# Nanobody substitutions against a PemK/MazF family toxin

The target was a type II toxin-antitoxin system PemK/MazF family toxin from Chloroflexota.

Target sequence: MSPRPWHPQRGEVVLVRFPFLEIGGWVRVKPRPAVVVSGPVIHEQTADVLIAAISSRPTSRPLPTDYQIPYDTPEARAAGLKKTSWVKASNLATVPRAAVARRLGHLTAGGLRTVDDRLRLALGLG

Starting nanobody, numbered sequentially along the chain: QVQLVETGGGLVQPGGSLRLSCTASGFSSNFLVFTWYRQAPGKQRELVAVILTADGKTNYTDSVRGRFTISRDNTKNMVYLQMNSLKPEDTAVYYCNVLFLDSWGQGTQVTVSS

Modelled complex:
């Protein structure tokens, strides 16, 4: 058994490598930021993590489930984000843990509480 | 725990066929990239085929294109390599893997010989 590597933890902001196959080409990778939203049961019993996507692209139709992290705020600095960004609580994915390239930072405790509320809203969980 | 298990290898005559199977447990993601590699004695491991789970797209190295087909069972995280029109040059240990994973299974030996 190899030494234990870094394991993503809930509330961490990470860079995830999303693979795609270019026509006539080899597998390419798009790195994208995301918030780890899975808890220890998933991390201990599978090779996956659950994430909420982070986008830096403004939208004309924001959802009440979006959590904005404005550029150059303490929140953005803690998260390691270099642009105004939105945690998209409605855009959830399961990705392999091996696809997580590195940690960018973490949400503050208040930020994570906000994301929790937005996840409950998005999932209809009160 | 990730486990990679390759099966289905064996001895076959030139022109024959084999179907390799790969079980990769521990994943439930739709963002996996399954790969087959092969390694002949004294040679570097080379990529043979790839399939992306998100959209089902595939690609092959030129030496096997048209003879080998990678496919997947969506319900079981199983990946197959159908190898037709086998040649002695296809003799190798075949490994499956998942992109970014640093560990390997034992592989399965394919020997094409008269």
């Amino acid at each position: 058994m190899s030494p234990r590597p870094w394991h993503p933890q809930r509330g961490e902001v990470v860079l995830v490598r999303f693979p795609f196959l270019e026509i006539g080409g080899w597998v390419r990778v798009k790195p994208r930021p995301a918030v780890v939203v899975s808890g220890p049961v998933i991390h201990e019993q599978t090779a996956d993590v659950l994430i909420a996507a982070i986008s830096s692209r403004p939208t004309s139709r924001p959802l009440p489930t979006d959590y904005q992290i404005p550029y150059d705020t303490p929140e953005a600095r803690a998260a390691g984000l270099k642009k105004t960004s939105w945690v998209k609580a409605s855009n959830l994915a399961t990705v392999p843990r091996a696809a997580v390239a590195r940690r960018l930072g973490h949400l503050t405790a208040g930020g994570l509480r906000t994301v929790d509320d937005r996840l409950r809203l998005a999932l209809g969980l009160g | 725990q990730v486990q990679l298990v390759e099966t289905g290898g064996g001895l076959v005559q030139p022109g024959g066929s084999l179907r390799l199977s790969c079980t990769a447990s521990g994943f439930s993601s739709n963002f996996l990239v399954f790969t087959w590699y092969r390694q002949a004695p004294g040679k570097q491991r080379e990529l043979v085929a790839v399939i992306l789970t998100a959209d089902g797209k595939t690609n092959y190295t030129d030496s096997v294109r048209g003879r080998f087909t990678i496919s997947r069972d969506n319900t079981k995280n199983m990946v197959y390599l159908q190898m037709n029109s086998l040649k002695p040059e296809d003799t190798a240990v075949y490994y499956c893997n998942v992109l970014f994973l640093d560990s390997w299974g034992q592989g399965t030996q394919v020997t094409v010989s008269s």

All structures and outcomes below were predicted by computation, and none was tested in an experiment.

Mutant 1. F27K in CDR1 and L101V in CDR3 were together strongly favored by the calculation. Binder F27 had rested on target A47 and P96, whereas K27 lay against T46 and A47 and took over the backbone hydrogen bond to A47 from binder G26. The surrounding contacts shifted too: binder S29 replaced S28 in a backbone bond to target D48 and lost its bond to T94, while binder N30 and L32 gained contact with target T94 and P19, respectively. Binder L101 had only grazed target A98, and V101 made no lasting contact. The CDR1 rearrangement was a plausible cause, although neither substitution was tested alone. This mutant became the template.

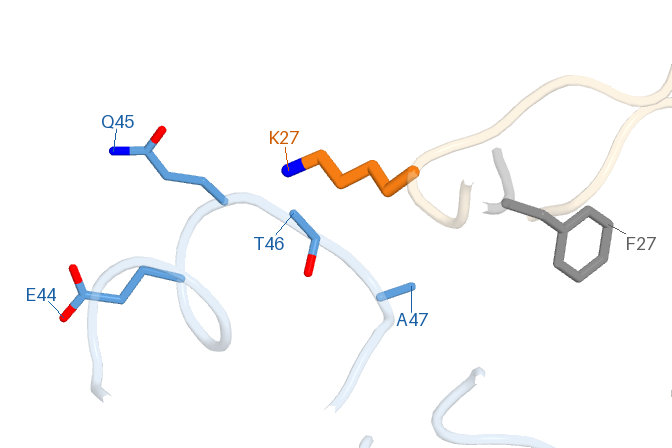
F27K near target E44, Q45, T46 and A47, with the old binder overlaid on the new pose, the old side chain gray, the new one orange and target residues blue. Dashes in these pictures mark polar contacts in a single prediction; some don't hold up in repeat predictions, and the text doesn't count them.

Mutant 2. V33Q in CDR1 with T58S in CDR2 was predicted to be tolerated, with no clear gain, so the template stayed. Binder V33 had touched target P19 and V27; glutamine kept only V27, while binder L52 picked up P19, perhaps compensating. Either side chain at binder position 58 merely brushed target L21.

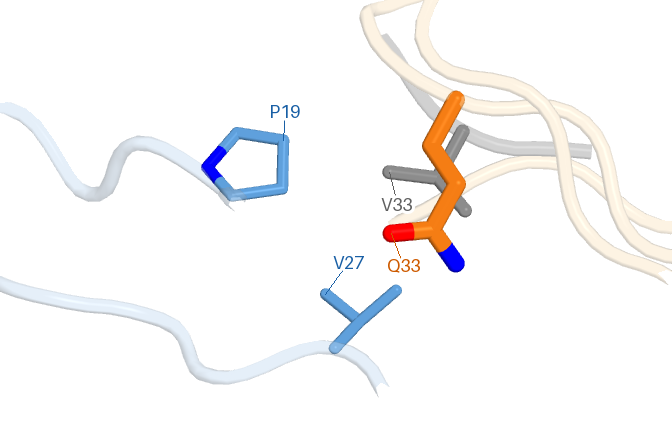
V33Q beside target P19 and V27.

Mutant 3. L52F in CDR2 and F100V in CDR3 were predicted to be very damaging and were discarded. In the template, binder L52 lay against target F20 and L21, and binder F100 sat among target R17, V29, A98 and A99. The mutant could not be placed reliably, leaving its contacts unknown. Valine may have been too small to replace the ring, but L52F could also have contributed.

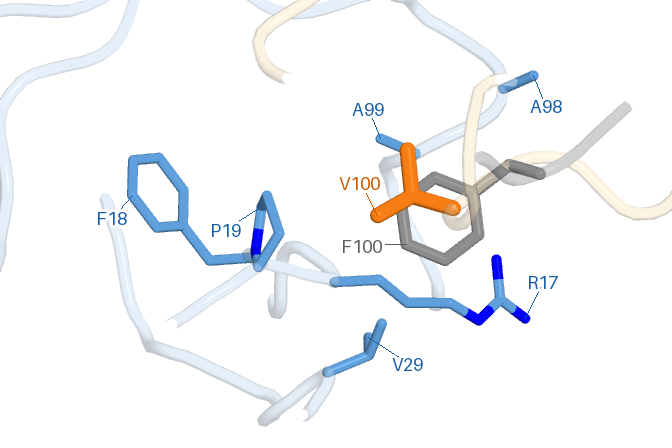
F100V among target R17, F18, P19, V29, A98 and A99.

Mutant 4. The CDR1 pair K27Y and N30A was strongly disfavored and was not kept. Tyrosine scarcely reached target A47, losing lysine's backbone bond there and its contact with T46. Alanine touched target T94 and V95 but could not reproduce asparagine's hydrogen bond to D48. A loosened hold on A47 was one possible explanation.

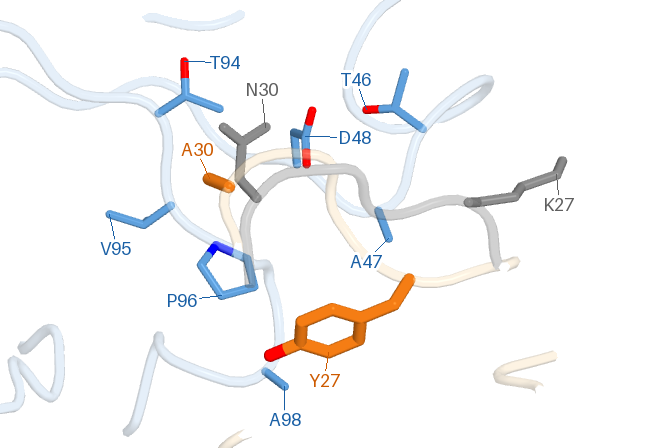
K27Y and N30A near target T46, A47, D48, T94 and V95.

Mutant 5. Combining L32I in CDR1 with N59D in CDR2 was predicted to be highly damaging, and the template stood. Isoleucine preserved leucine's contacts with target P19 and P96. Binder N59 had leaned on target L21 and hydrogen-bonded to the G25 backbone, but aspartate only skimmed G25. Aspartate is charged and lacks asparagine's amide donor, so it may have been a poor partner for that backbone.

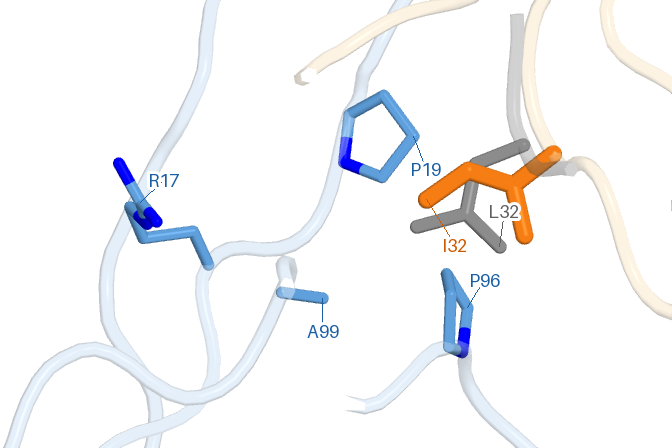
L32I beside target R17, P19, P96 and A99.

Mutant 6. S28G in CDR1 with L52F was heavily disfavored by the calculation and was dropped. Glycine removed serine's hydrogen bond to target D48, and binder K27 lost its hold on target A47. Binder F52 added target P19 and V27 to leucine's contacts and binder K57 gained target L21, but binder V33 lost target V27. A more flexible CDR1, crowding by the ring, or both may have outweighed the added contacts.

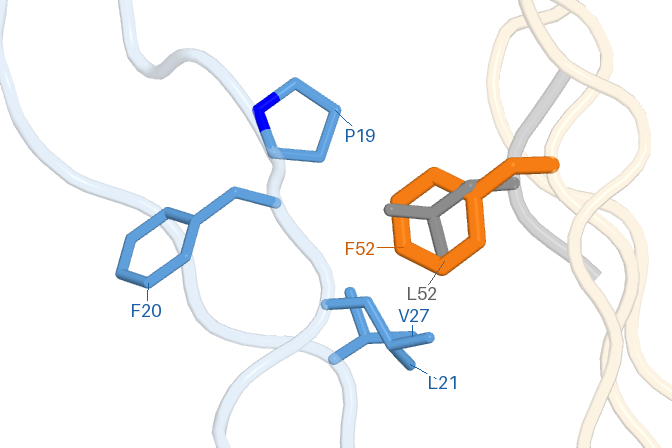
L52F against target P19, F20, L21 and V27.

Mutant 7. N30S and L52Y were strongly disfavored, leaving the template unchanged. Serine traded asparagine's bond to target D48 for one to the T94 backbone and also touched V95. Tyrosine spread across target P19, F20, L21 and V27 and bonded to the F20 backbone, while binder K27 lost its packing against target A47. These contacts did not readily explain so large a decline.

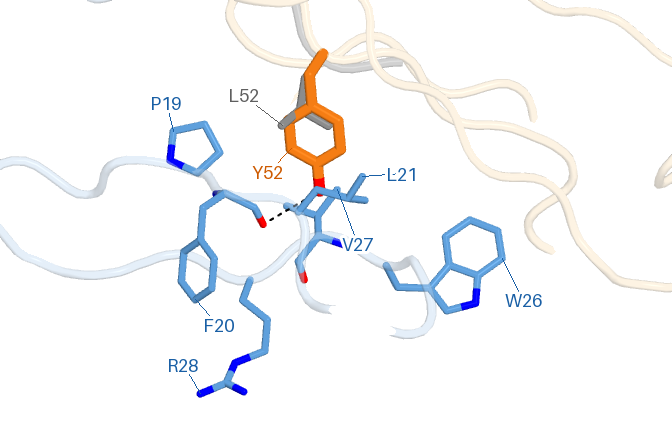
L52Y with target P19, F20, L21, W26 and V27.

Mutant 8. For S29R in CDR1 with F100V, the prediction was severe damage, and neither was retained. The backbone of binder S29 had bonded to target D48, but the mutant yielded no trustworthy complex for comparison. F100V had now fared badly with different partners, suggesting that the ring mattered.

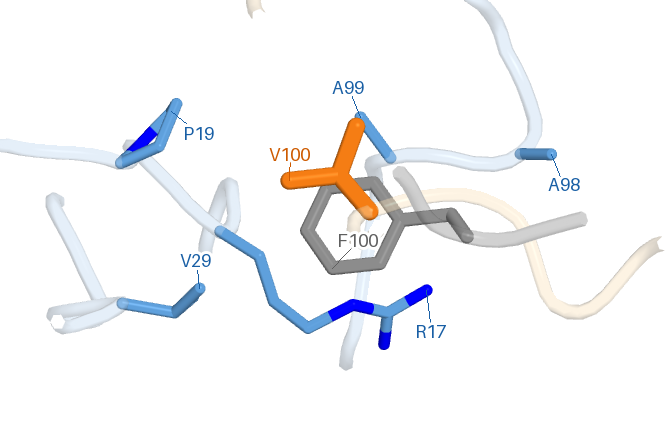
F100V near target R17, P19, V29, A98 and A99.

Mutant 9. F34M in CDR1 plus F100L was strongly disfavored and was set aside. Binder F34 had made no persistent target contact, and the mutant's position on the target was uncertain. Leucine, like valine, may have lacked the broad face needed to span target R17, V29, A98 and A99, although F34M might have disturbed the nanobody itself.

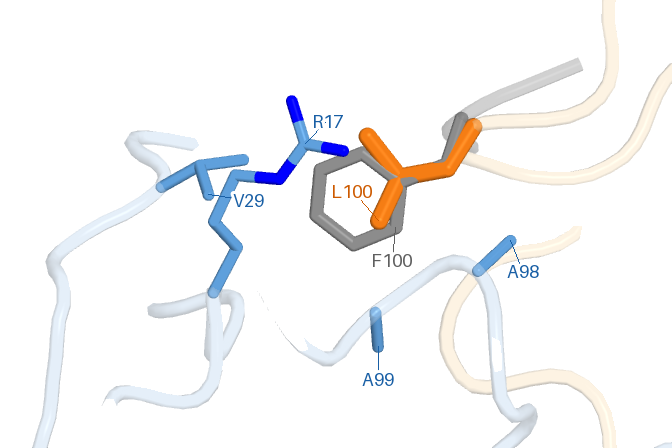
F100L among target R17, V29, A98 and A99.

Mutant 10. The reversion K27F, paired with L32M, was predicted to be very damaging and was not adopted. Phenylalanine returned to target A47 and P96, and the starting hydrogen bonds of binder G26, S28 and S29 reappeared. Binder L32 had covered target P19 and P96, but methionine hardly reached P96. Binder N30 and L99 also lost target T94 and P19, respectively. The reversion seemed to undo the earlier loop rearrangement, making methionine hard to judge.

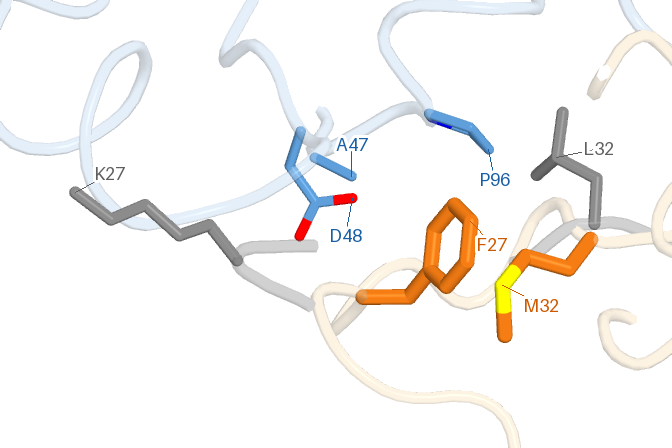
K27F and L32M near target A47, D48 and P96, with the old binder overlaid on the new pose.

Mutant 11. S29P with N59L was sharply disfavored, so the template remained. No dependable complex emerged. Proline restricts the backbone and lacks an amide hydrogen, which could have broken the bond to target D48. Leucine, for its part, could not replace asparagine's side-chain bond to target G25.

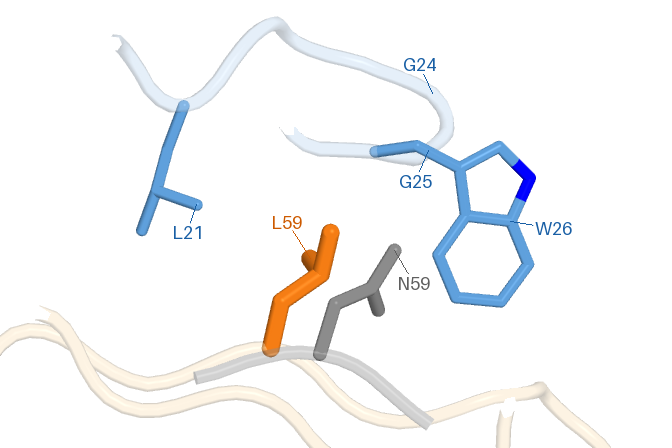
N59L beside target L21, G24, G25 and W26.

Mutant 12. K27N and N30W were predicted to be highly damaging and were discarded. Asparagine kept lysine's backbone bond and packing with target A47 but lost T46. Tryptophan stayed against target T94 without the former bond to D48. The A47 bond was evidently insufficient by itself; shorter reach at binder position 27 or rigid bulk at 30 may have been costly.

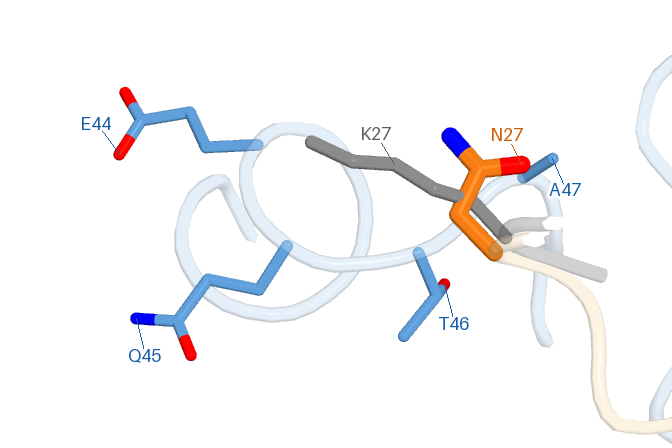
K27N near target E44, Q45, T46 and A47.

Mutant 13. K27F with the CDR2 substitution T53V was disfavored, though less severely than mutant 10, and was not kept. Binder position 53 had no stable target contact before or after. Phenylalanine again exchanged target T46 for P96, the starting hydrogen bonds returned, and binder N30 and L32 lost target T94 and P19, respectively. This recurrence supported the inference that position 27 governed how CDR1 sat.

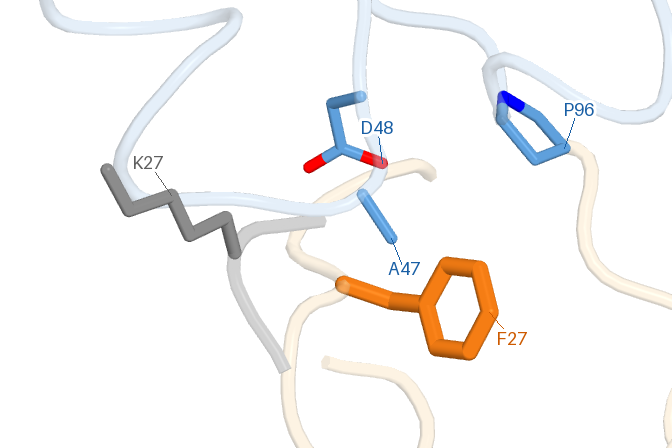
K27F near target A47, D48 and P96, with the old binder overlaid on the new pose.

Mutant 14. N30R with L32M was predicted to be advantageous and became the new template. Methionine kept leucine's contacts with target P19 and P96 and added F18, perhaps because its flexible chain reached farther across this hydrophobic patch. Arginine remained on target T94 without asparagine's bond to D48, so that bond was dispensable here. Binder K27 lost packing against target A47 but kept its backbone bond. The contrast with mutant 10 suggested that the effect of L32M depended on its neighbors, although arginine could also have supplied the gain.

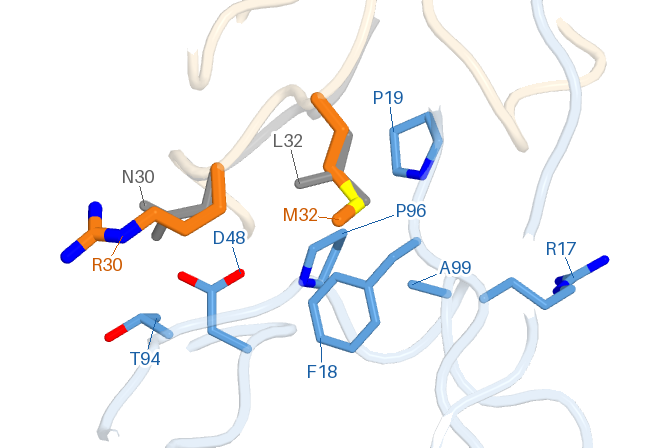
L32M and N30R with target F18, P19, D48, T94 and P96.

Mutant 15. On this template, K27F with L99P in CDR3 was strongly disfavored and was dropped. Binder K27 had engaged target T46 and A47, and binder L99 had rested on target P19. The mutant's contacts could not be established. Proline may have distorted CDR3 next to F100, compounding any cost of the reversion.

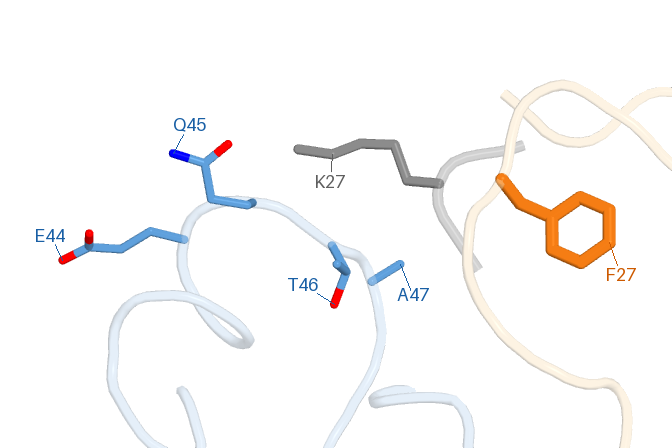
K27F beside target E44, Q45, T46 and A47.

Mutant 16. S29N and R30K were predicted to be roughly neutral, and the template was retained. Binder S29 had only brushed target D48 in this template, whereas N29 bonded to it through the backbone. Lysine lay on target T94 as arginine had, and binder K27 regained packing against target A47. The added contacts brought no clear benefit.

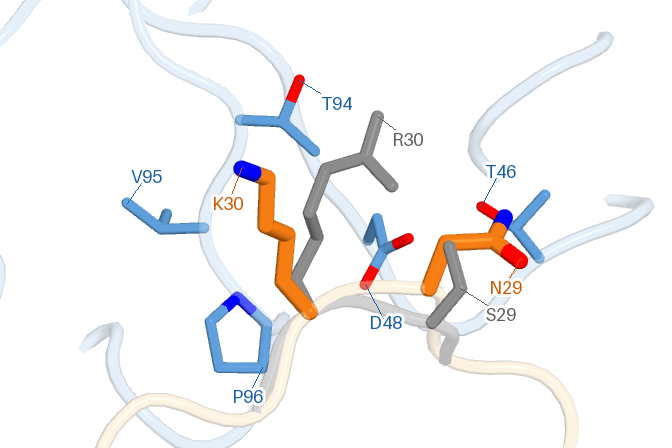
R30K and S29N near target T46, D48, T94, V95 and P96.

The best design overall was mutant 14, which carried F27K, N30R, L32M and L101V. The calculation strongly favored it over the starting nanobody and predicted its interface with confidence.

Final sequence: QVQLVETGGGLVQPGGSLRLSCTASGKSSRFMVFTWYRQAPGKQRELVAVILTADGKTNYTDSVRGRFTISRDNTKNMVYLQMNSLKPEDTAVYYCNVLFVDSWGQGTQVTVSS

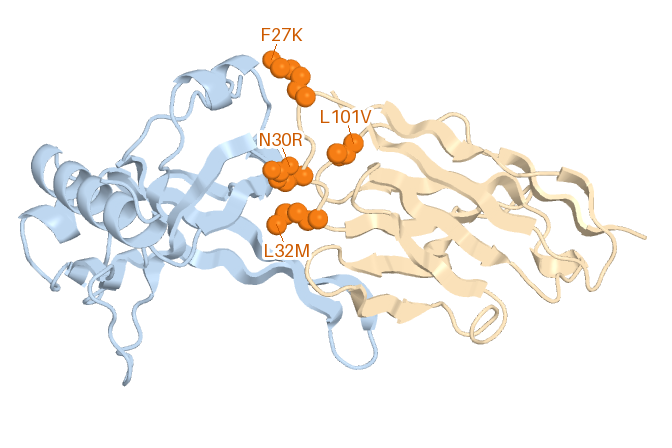
The whole final complex, with the target pale blue, the binder pale orange and side chains that differ from the start as orange spheres.

Because substitutions came in pairs, the preferences at single positions remained inferences. In CDR1, the predictions favored lysine at binder position 27, lying along target T46 with a backbone bond to A47, and retained serine at 28, bonded to target D48. They also favored a long, flexible basic residue at binder position 30, against target T94, together with methionine at 32, across target F18, P19 and P96.

Elsewhere, the favored designs kept aromatic binder F100 against target R17, V29, A98 and A99, and the amide of binder N59 at the target G25 backbone. The aliphatic binder residues V33, L47, V50, L52 and L99 covered target P19, F20, L21, W26 and V27, although glutamine was tolerated at 33. The predictions argued against binders with aromatic rings at 27 or 52, smaller side chains at 100, aspartate or leucine at 59, glycine at 28, or proline at 29 or 99.